Substitutions in an antibody Fv directed at the CBM21 domain of Rhizopus oryzae glucoamylase 1

A tryptophan in an asparagine-rich loop was the most distinctive residue of the site on the target, the starch-binding CBM21 domain of Rhizopus oryzae glucoamylase 1. Beside it lay strands bearing tyrosines, lysines and glutamates. All structures and binding effects described here were computed, and none was measured.

Target: ASIPSSASVQLDSYNYDGSTFSGKIYVKNIAYSKKVTVIYADGSDNWNNNGNTIAASYSAPISGSNYEYWTFSASINGIKEFYIKYEVSGKTYYDNNNSANYQVS

Starting design: VH: QVQLVQSGAEVKKPGASVKVSCKASGYTFTELAIHWVRQAPGQGLEWVGWIRPSDGKTFYAQKFRGRVTMTRDTSISTAYMELSRLRSDDTAVYYCARNGLMKLLNYFDYWGRGTLVTVSS VL: QAVLTQPPSVSGAPGQRVTISCTGSSSNIDGHFDVHWYQQLPGTAPKLLIYGDNIRSSGVPDRFSGSKSGTSASLAITGLQAEDEADYYCQSFDKSLKARVFGGGTQLTVL

Predicted complex (target, then binder):
Amino acid sequence: ASIPSSASVQLDSYNYDGSTFSGKIYVKNIAYSKKVTVIYADGSDNWNNNGNTIAASYSAPISGSNYEYWTFSASINGIKEFYIKYEVSGKTYYDNNNSANYQVS
Amino acid sequence: QVQLVQSGAEVKKPGASVKVSCKASGYTFTELAIHWVRQAPGQGLEWVGWIRPSDGKTFYAQKFRGRVTMTRDTSISTAYMELSRLRSDDTAVYYCARNGLMKLLNYFDYWGRGTLVTVSS
Amino acid sequence: QAVLTQPPSVSGAPGQRVTISCTGSSSNIDGHFDVHWYQQLPGTAPKLLIYGDNIRSSGVPDRFSGSKSGTSASLAITGLQAEDEADYYCQSFDKSLKARVFGGGTQLTVL
């Protein structure tokens, strides 16, 4: 994806090779202290497995924009879908792919 | 419109069992979990567990394991909760509630009216 | 004792602002799990008010708002009205218990 025009958080890209799930996230630089989390379901219980989280980490600013790259990487057997949560300044923002979540093939 | 219609009030003696039903309409029953939540008189809400209607998988809160059984009949879009070896402190209104559409957010978007279960000798 | 702590009661006059707090821990609210809010009018089933920390359910007026920071969440009601008199519950997921957990409830009185 390209840099968002208005969204506070948005997935850029992800990769899953059957064991390693990784990706890059556009995060709007609203304040210094940020918490960015990937929430996912695995293939054995794709929406009732409610403890599945991956913390994303700050990677780099994006020159000429109000956005930063944040990245995540985790060893996950059987991820099926996910969304992104961004907590900053007492507010929560989501990228849930227009309420459909991101489906991992 | 989404509806969850529950069975009527029950009066039971200690040691008995009760089975409460929850008939869903207005959506595809197999797509979303049904949760059970109870509320004793004058008390707060307490989560009992969930059932996934597509395959019947269940998960129960630790307090109820060994006494609760949740089932469903997909042909009539109905979920059931059975609680056995009843005691007086099981007296409560038992609600069924549907998992919200953003499945990984763990919330309940529609609730039944509740079924009062009274356990007294 | 409830896993999530709410004040037992709050009160306000019509037109005022009230807030209801919900305090948890790193195994729930601060552990990346969202906070949801339910309104329960006397004699009725709970009704979803706020989900995903700050998203209003359909039909809920914008004078209701939610926020979250650290282990704590807050429901704010502005322009308080008589019909807001109800019990309010927060709810989240707890990773250690693998369970949906509720606050103890807050009785709102409109004076």

Numbering is sequential along each chain. Binder residues carry the prefix H: (heavy) or L: (light), and target residues carry none. Each trial modified the best design so far, termed the parent.

Trial 1. H:Met102 to Gly, H:Asn106 to Gln and L:Phe33 to Ser were combined. The methionine had touched Asn96, the phenylalanine Gly51, and the asparagine nothing consistently. Once these were made, the binder was predicted to grip more loosely than the parent, which was kept. No reliable pose emerged. Removing two hydrophobic side chains may have cost packing.

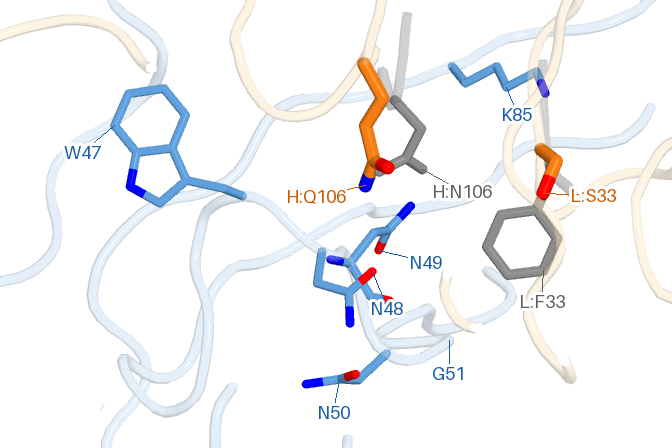
H:Asn106 to Gln and L:Phe33 to Ser, with old side chains gray, new ones orange, and target residues including Trp47, Gly51 and Lys85 blue. Each close-up shows one of several predicted models, with close polar atoms joined by dashes; the text follows the consensus of the predictions, so the two can differ.

Trial 2. L:Phe93 to Leu replaced a CDR-L3 ring resting on Asn50. With this substitution, predicted binding improved slightly, and the variant became the parent. Leucine only grazed Asn48 and Asn49, so the smaller side chain may simply have fitted more easily beside this polar loop.

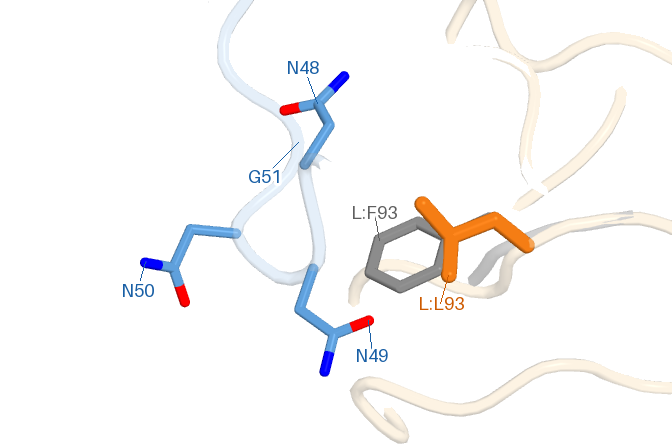
L:Phe93 to Leu beside Asn48, Asn49 and Asn50.

Trial 3. H:Arg52 to Lys and H:Lys103 to Arg altered two residues lying against Trp47, while H:Leu101 to Lys altered one without steady contact. The variant behaved as a slightly improved binder in the predictions and was adopted. Both Trp47 contacts persisted, H:Lys101 brushed Ser99, and salt bridges joined H:Arg103 to Glu81 and L:Asp53 to Lys85. Arginine's longer reach plausibly helped, although its contribution was not isolated.

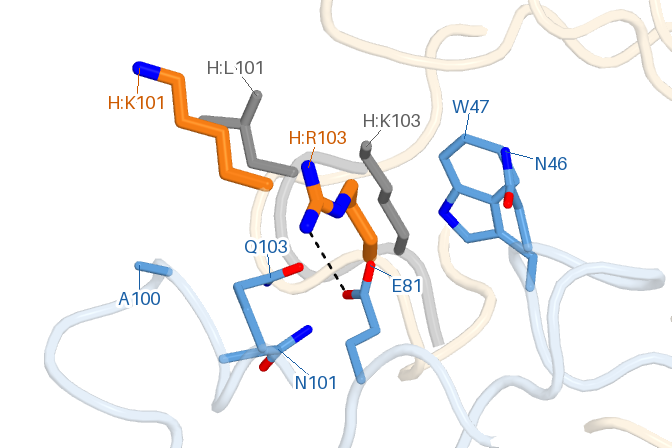
H:Lys103 to Arg and H:Leu101 to Lys near Trp47, Glu81 and Asn101.

Trial 4. H:Met102 to Asn replaced a CDR-H3 side chain packed against Tyr94 and Asn96. Swapped into the parent, it left predicted binding essentially unaltered and was not retained. Asparagine hydrogen-bonded to Asn101, perhaps offsetting the lost methionine packing and the lost contact between H:Leu104 and Trp47.

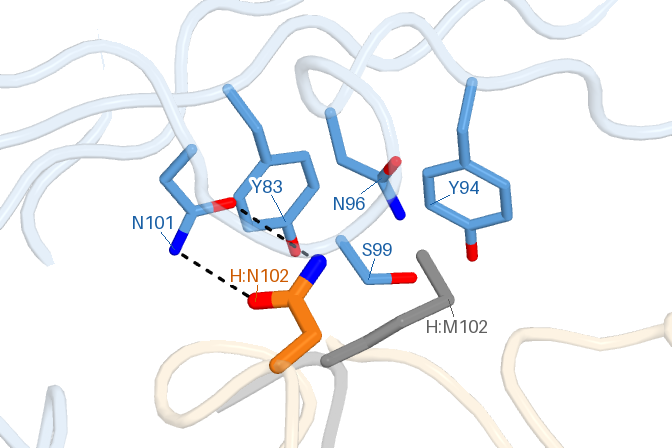
H:Met102 to Asn among Tyr94, Asn96 and Asn101.

Trial 5. L:Gly52 to Leu changed a CDR-L2 residue whose backbone hydrogen-bonded to Tyr94. Once it was made, the binder was expected to grip far more loosely, and glycine was kept. The complex could not be modelled with confidence. So close a backbone approach probably left no room for leucine.

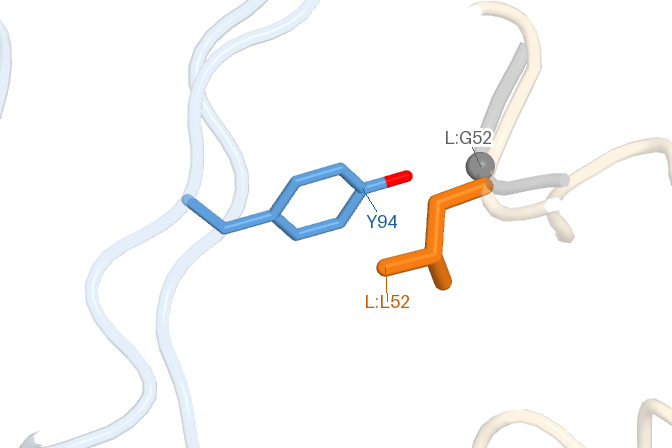
L:Gly52 to Leu beside Tyr94.

Trial 6. H:Leu105 to Met, L:His32 to Phe and L:Asn54 to Ser were combined. The leucine had contacted Tyr83 and Tyr94, the histidine Lys35, Thr37, Thr53 and Lys85, and the asparagine, faintly, Lys91 and Thr92. With these substitutions, computed binding held steady, and none was retained. Methionine kept both tyrosines, phenylalanine kept packing against Lys35 and Thr37, and serine skimmed Thr92. The preserved packing apparently sufficed without the histidine's hydrogen bonds.

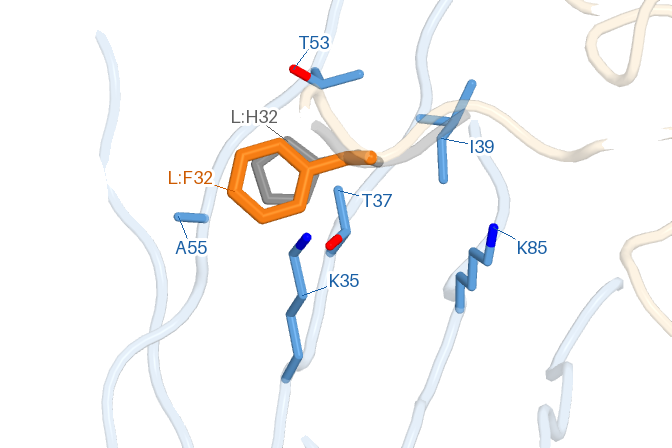
L:His32 to Phe near Lys35, Thr37 and Thr53.

Trial 7. H:Met102 to Ser, H:Arg103 to Tyr and L:Arg100 to Asn were combined. H:Met102 had touched Tyr94 and Asn96, H:Arg103 had engaged Trp47 and Glu81, and L:Arg100 had hydrogen-bonded to Asn49 and the Trp47 backbone. The variant was modelled as a severely compromised binder and discarded. No dependable pose remained. Losing both arginines around Trp47 was a plausible but unisolated cause.

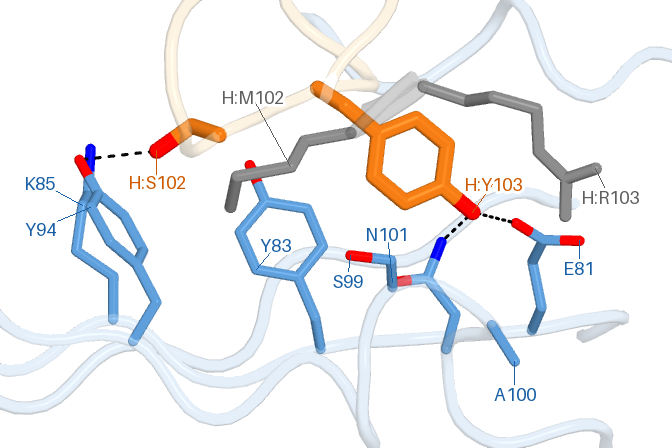
H:Arg103 to Tyr and H:Met102 to Ser near Glu81, Tyr83 and Tyr94.

Trial 8. L:His32 to Phe was tested alone. This CDR-L1 histidine had lain against Lys35, Thr37 and Thr53, hydrogen-bonding to Thr37 and, through its backbone, to Lys85. Swapped into the parent, phenylalanine made little difference to predicted binding and was not kept. It preserved the backbone bond and the packing against Lys35 and Thr37, suggesting that the side-chain hydrogen bond was dispensable.

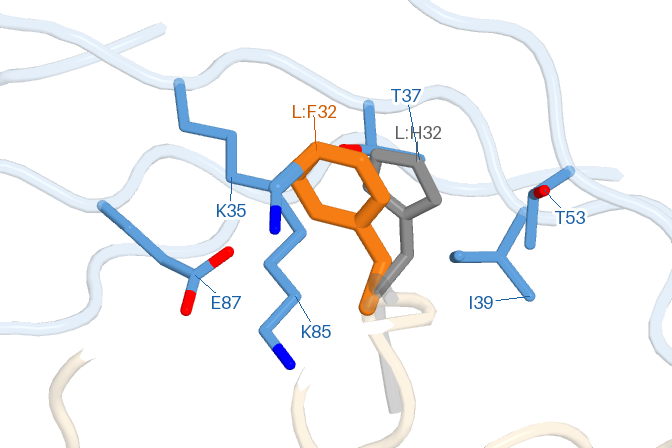
L:His32 to Phe with Lys35, Thr37 and Lys85.

Trial 9. H:Arg103 to Thr shortened the residue that lay on Trp47 and paired with Glu81. Once it was made, the modelled grip was looser, and arginine was kept. Threonine still touched Trp47 but formed no salt bridge, while H:Asn99 and H:Leu104 lost contact with the tryptophan. This suggested that a long, positive side chain mattered here.

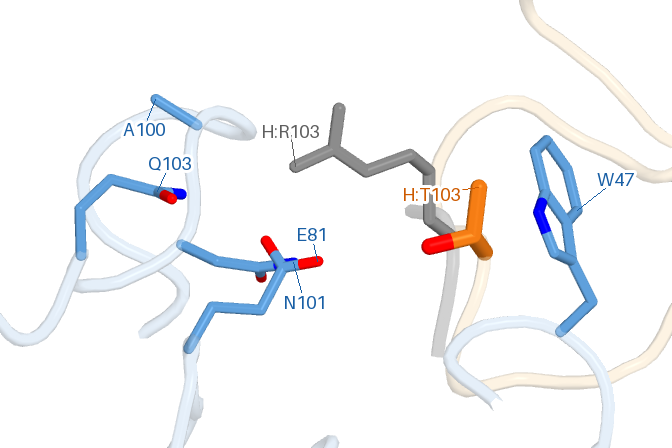
H:Arg103 to Thr near Trp47 and Glu81.

Trial 10. L:His32 to Leu again altered the residue contacting Lys35, Thr37, Thr53 and Lys85. With leucine, predicted binding stayed level, and the parent stood. The packing and the backbone bond to Lys85 survived, so an aromatic ring also seemed unnecessary.

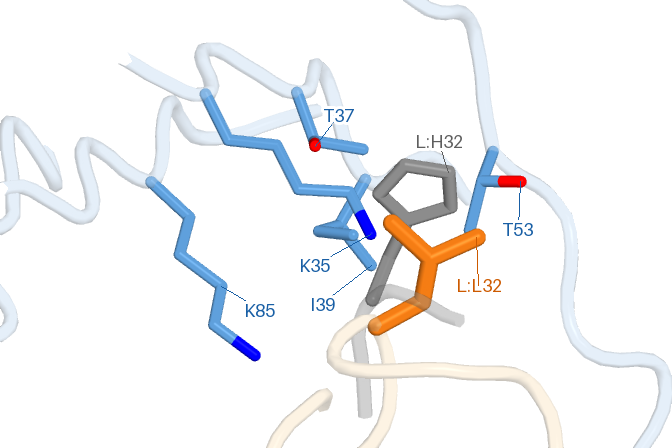
L:His32 to Leu among Lys35, Thr37, Thr53 and Lys85.

Trial 11. L:Ile29 to Ser changed a CDR-L1 residue with no consistent target contact. The variant behaved as an improved binder in the predictions and became the parent. Serine likewise stayed off the target. Elsewhere, H:Met102 gained packing against Tyr83, while other contacts lapsed, including the hydrogen bond from L:Asp34 to Tyr83. The contacts did not explain the gain, which may have reflected altered loop shape.

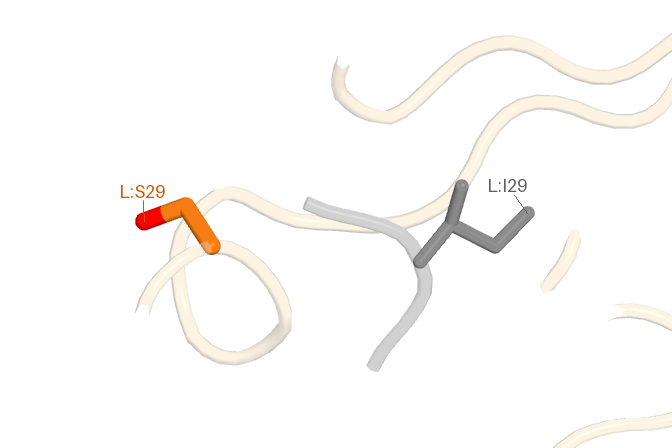
L:Ile29 to Ser, with the old binder overlaid on the new pose and no target residue near enough to draw.

Trial 12. H:Leu104 to Val, H:Asn106 to Trp and L:Ser29 to Trp were combined. The leucine had nestled among Ile39, Tyr40, Trp47 and Tyr83, the asparagine had grazed Trp47 and Asn48, and the serine had no steady partner. Swapped into the parent, the set greatly impaired predicted binding and was dropped. The pose became uncertain. Valine may have underfilled the hydrophobic patch, or either tryptophan may have crowded its loop.

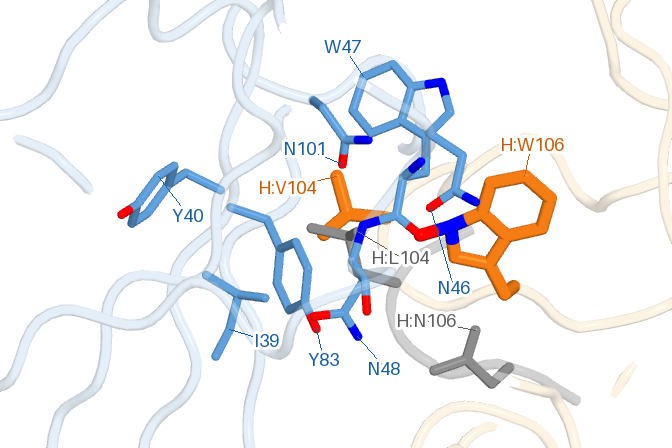
H:Leu104 to Val and H:Asn106 to Trp near Ile39, Tyr40, Trp47 and Tyr83.

Trial 13. H:Lys52 to Arg, H:Arg103 to Lys and L:Leu93 to Phe restored starting residues. In the parent, H:Lys52 lacked steady contact, H:Arg103 engaged Trp47 and Glu81, and L:Leu93 brushed Asn48 and Asn49. Once these were made, the predicted grip was probably looser, and the parent stood. Both restored heavy-chain residues touched Trp47, and phenylalanine met Asn49 and Asn50. The Glu81 salt bridge disappeared, a possible cause consistent with trial 9.

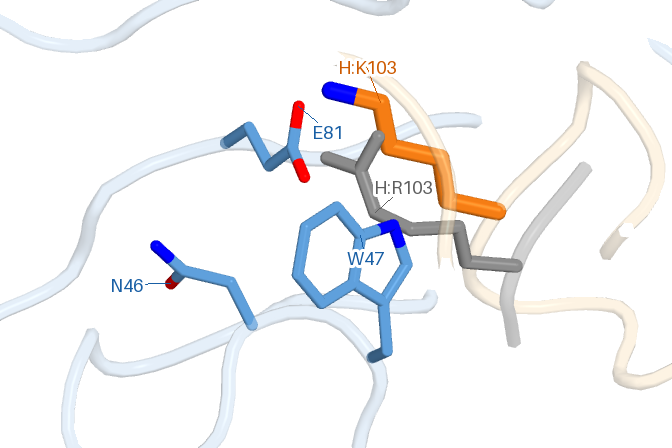
H:Arg103 to Lys near Asn46, Trp47 and Glu81.

Trial 14. L:Gly31 to Asp added a charge where glycine had lightly touched Lys35, Thr37 and Lys85. With aspartate, computed binding held steady, and glycine was kept. The new residue formed a salt bridge with Lys35, met Thr53 and made a backbone hydrogen bond to Lys85. The cost of desolvating the charges may have cancelled these gains.

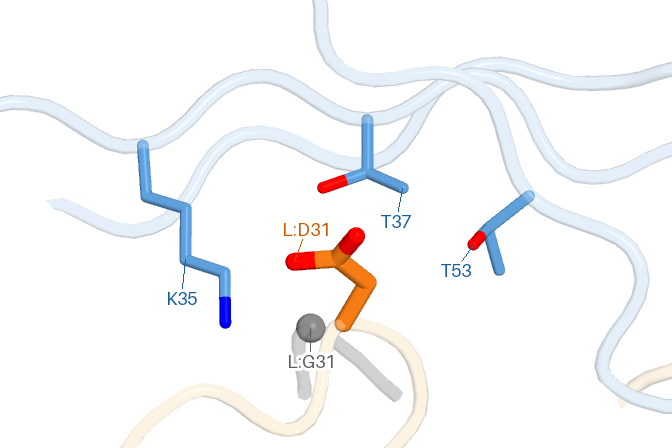
L:Gly31 to Asp beside Lys35, Thr37 and Thr53.

Trial 15. H:Met102 to Asn, H:Leu105 to Met and L:Val35 to Ile were combined. The methionine had contacted Tyr83, Tyr94 and Asn96, the leucine Tyr94, and the valine nothing steadily. The variant was modelled as an improved binder and became the parent. H:Asn102 hydrogen-bonded to Asn101, H:Met105 spanned both tyrosines, and L:Asp34 regained its bond to Tyr83, while L:Ile35 stayed off the target. The flexible H:Met105 may have taken over the aromatic packing given up by H:102. Neither heavy-chain substitution had brought a gain in trials 4 and 6, so their pairing, the isoleucine or the changed parent may have mattered.

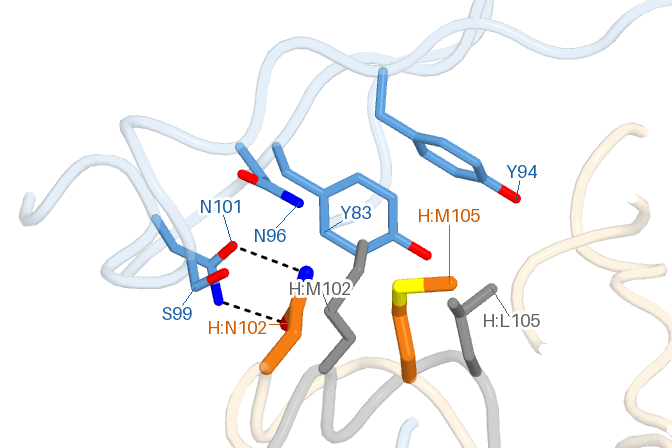
H:Met102 to Asn and H:Leu105 to Met near Tyr83, Tyr94 and Asn101.

Trial 16. L:Gly31 to Asp was repeated in the new parent, where glycine skimmed Lys35, Lys85 and Glu87. Swapped in, it did not appreciably alter predicted binding and was not retained. Aspartate again paired with Lys35 but also approached the like-charged Glu87. As in trial 14, the salt bridge seemed to offer little net benefit.

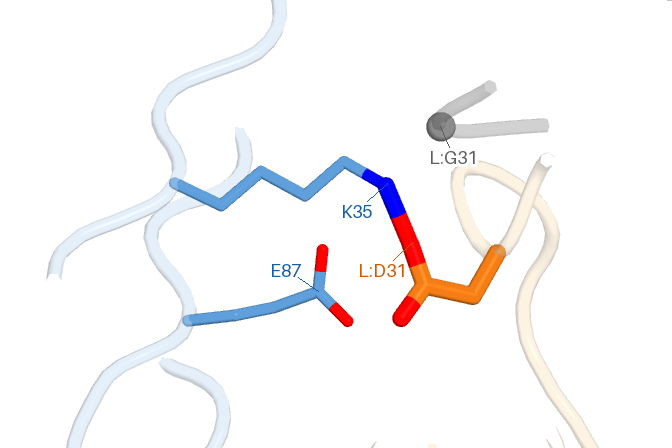
L:Gly31 to Asp near Lys35 and Glu87, with the old binder overlaid on the new pose.

Trial 17. H:Leu104 to His, L:Gly31 to Ser and L:Leu93 to Tyr were combined. H:Leu104 had rested against Tyr40, Glu81, Phe82 and Tyr83, and L:Leu93 against Asn49, while the glycine had grazed Lys35, Lys85 and Glu87. Once these were made, the binder was predicted to grip far more loosely, and the set was discarded. No reliable pose was obtained. A polar histidine in a largely hydrophobic patch was a likely liability, although the other substitutions could have contributed.

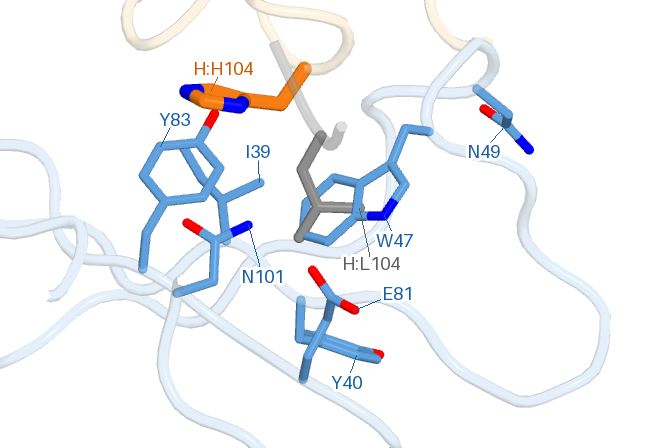
H:Leu104 to His among Tyr40, Trp47, Glu81 and Tyr83.

Trial 18. H:Lys57 to His, L:Asp30 to Tyr and L:Asp53 to Glu were combined. The first two residues had brushed Asn46 and Lys35, respectively, and the third had hydrogen-bonded to Thr92 near Glu87. With these substitutions, predicted binding weakened, and the parent stood. Histidine hydrogen-bonded to Asn46, tyrosine grazed Thr53, and glutamate added a salt bridge to Lys85 while remaining by Thr92 and Glu87. H:Ala33 lost Trp47, but the contacts gave no clear explanation.

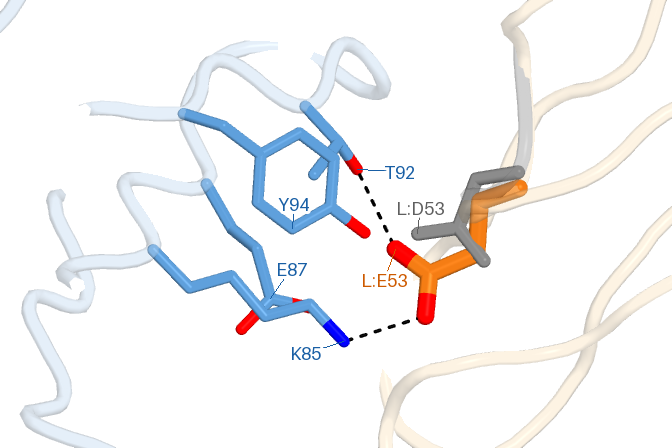
L:Asp53 to Glu near Lys85, Glu87 and Thr92.

The best design was that of trial 15. It carried H:Arg52 to Lys, H:Leu101 to Lys, H:Met102 to Asn, H:Lys103 to Arg, H:Leu105 to Met, L:Ile29 to Ser, L:Val35 to Ile and L:Phe93 to Leu. It was predicted to bind far better than the starting design, and its interface was modelled with moderate confidence.

Final design: VH: QVQLVQSGAEVKKPGASVKVSCKASGYTFTELAIHWVRQAPGQGLEWVGWIKPSDGKTFYAQKFRGRVTMTRDTSISTAYMELSRLRSDDTAVYYCARNGKNRLMNYFDYWGRGTLVTVSS VL: QAVLTQPPSVSGAPGQRVTISCTGSSSNSDGHFDIHWYQQLPGTAPKLLIYGDNIRSSGVPDRFSGSKSGTSASLAITGLQAEDEADYYCQSLDKSLKARVFGGGTQLTVL

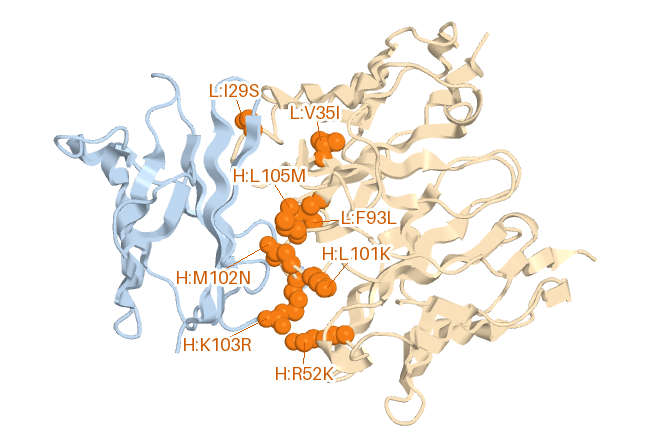
The final complex, with the target pale blue, the binder pale orange and side chains that differ from the start as orange spheres.

Overall, the predictions favored a CDR-H3 that covered the target's aromatic residues: arginine at H:103 to lie on Trp47 and reach Glu81, leucine at H:104 against Tyr40 and Tyr83, and methionine at H:105 across Tyr83 and Tyr94, accompanied by a hydrogen-bonding asparagine at H:102. In the light chain they favored glycine at L:52 beside Tyr94, serine at L:29 and, slightly, leucine over phenylalanine at L:93. L:Asp34 linked Tyr83, Lys85 and Tyr94 but was never varied. L:32 tolerated histidine, phenylalanine or leucine, and an added salt bridge from L:31 brought no gain. The predictions argued against bulk at L:52 and a short, neutral residue at H:103 and, on the evidence of combined substitutions only, against a smaller or polar residue at H:104.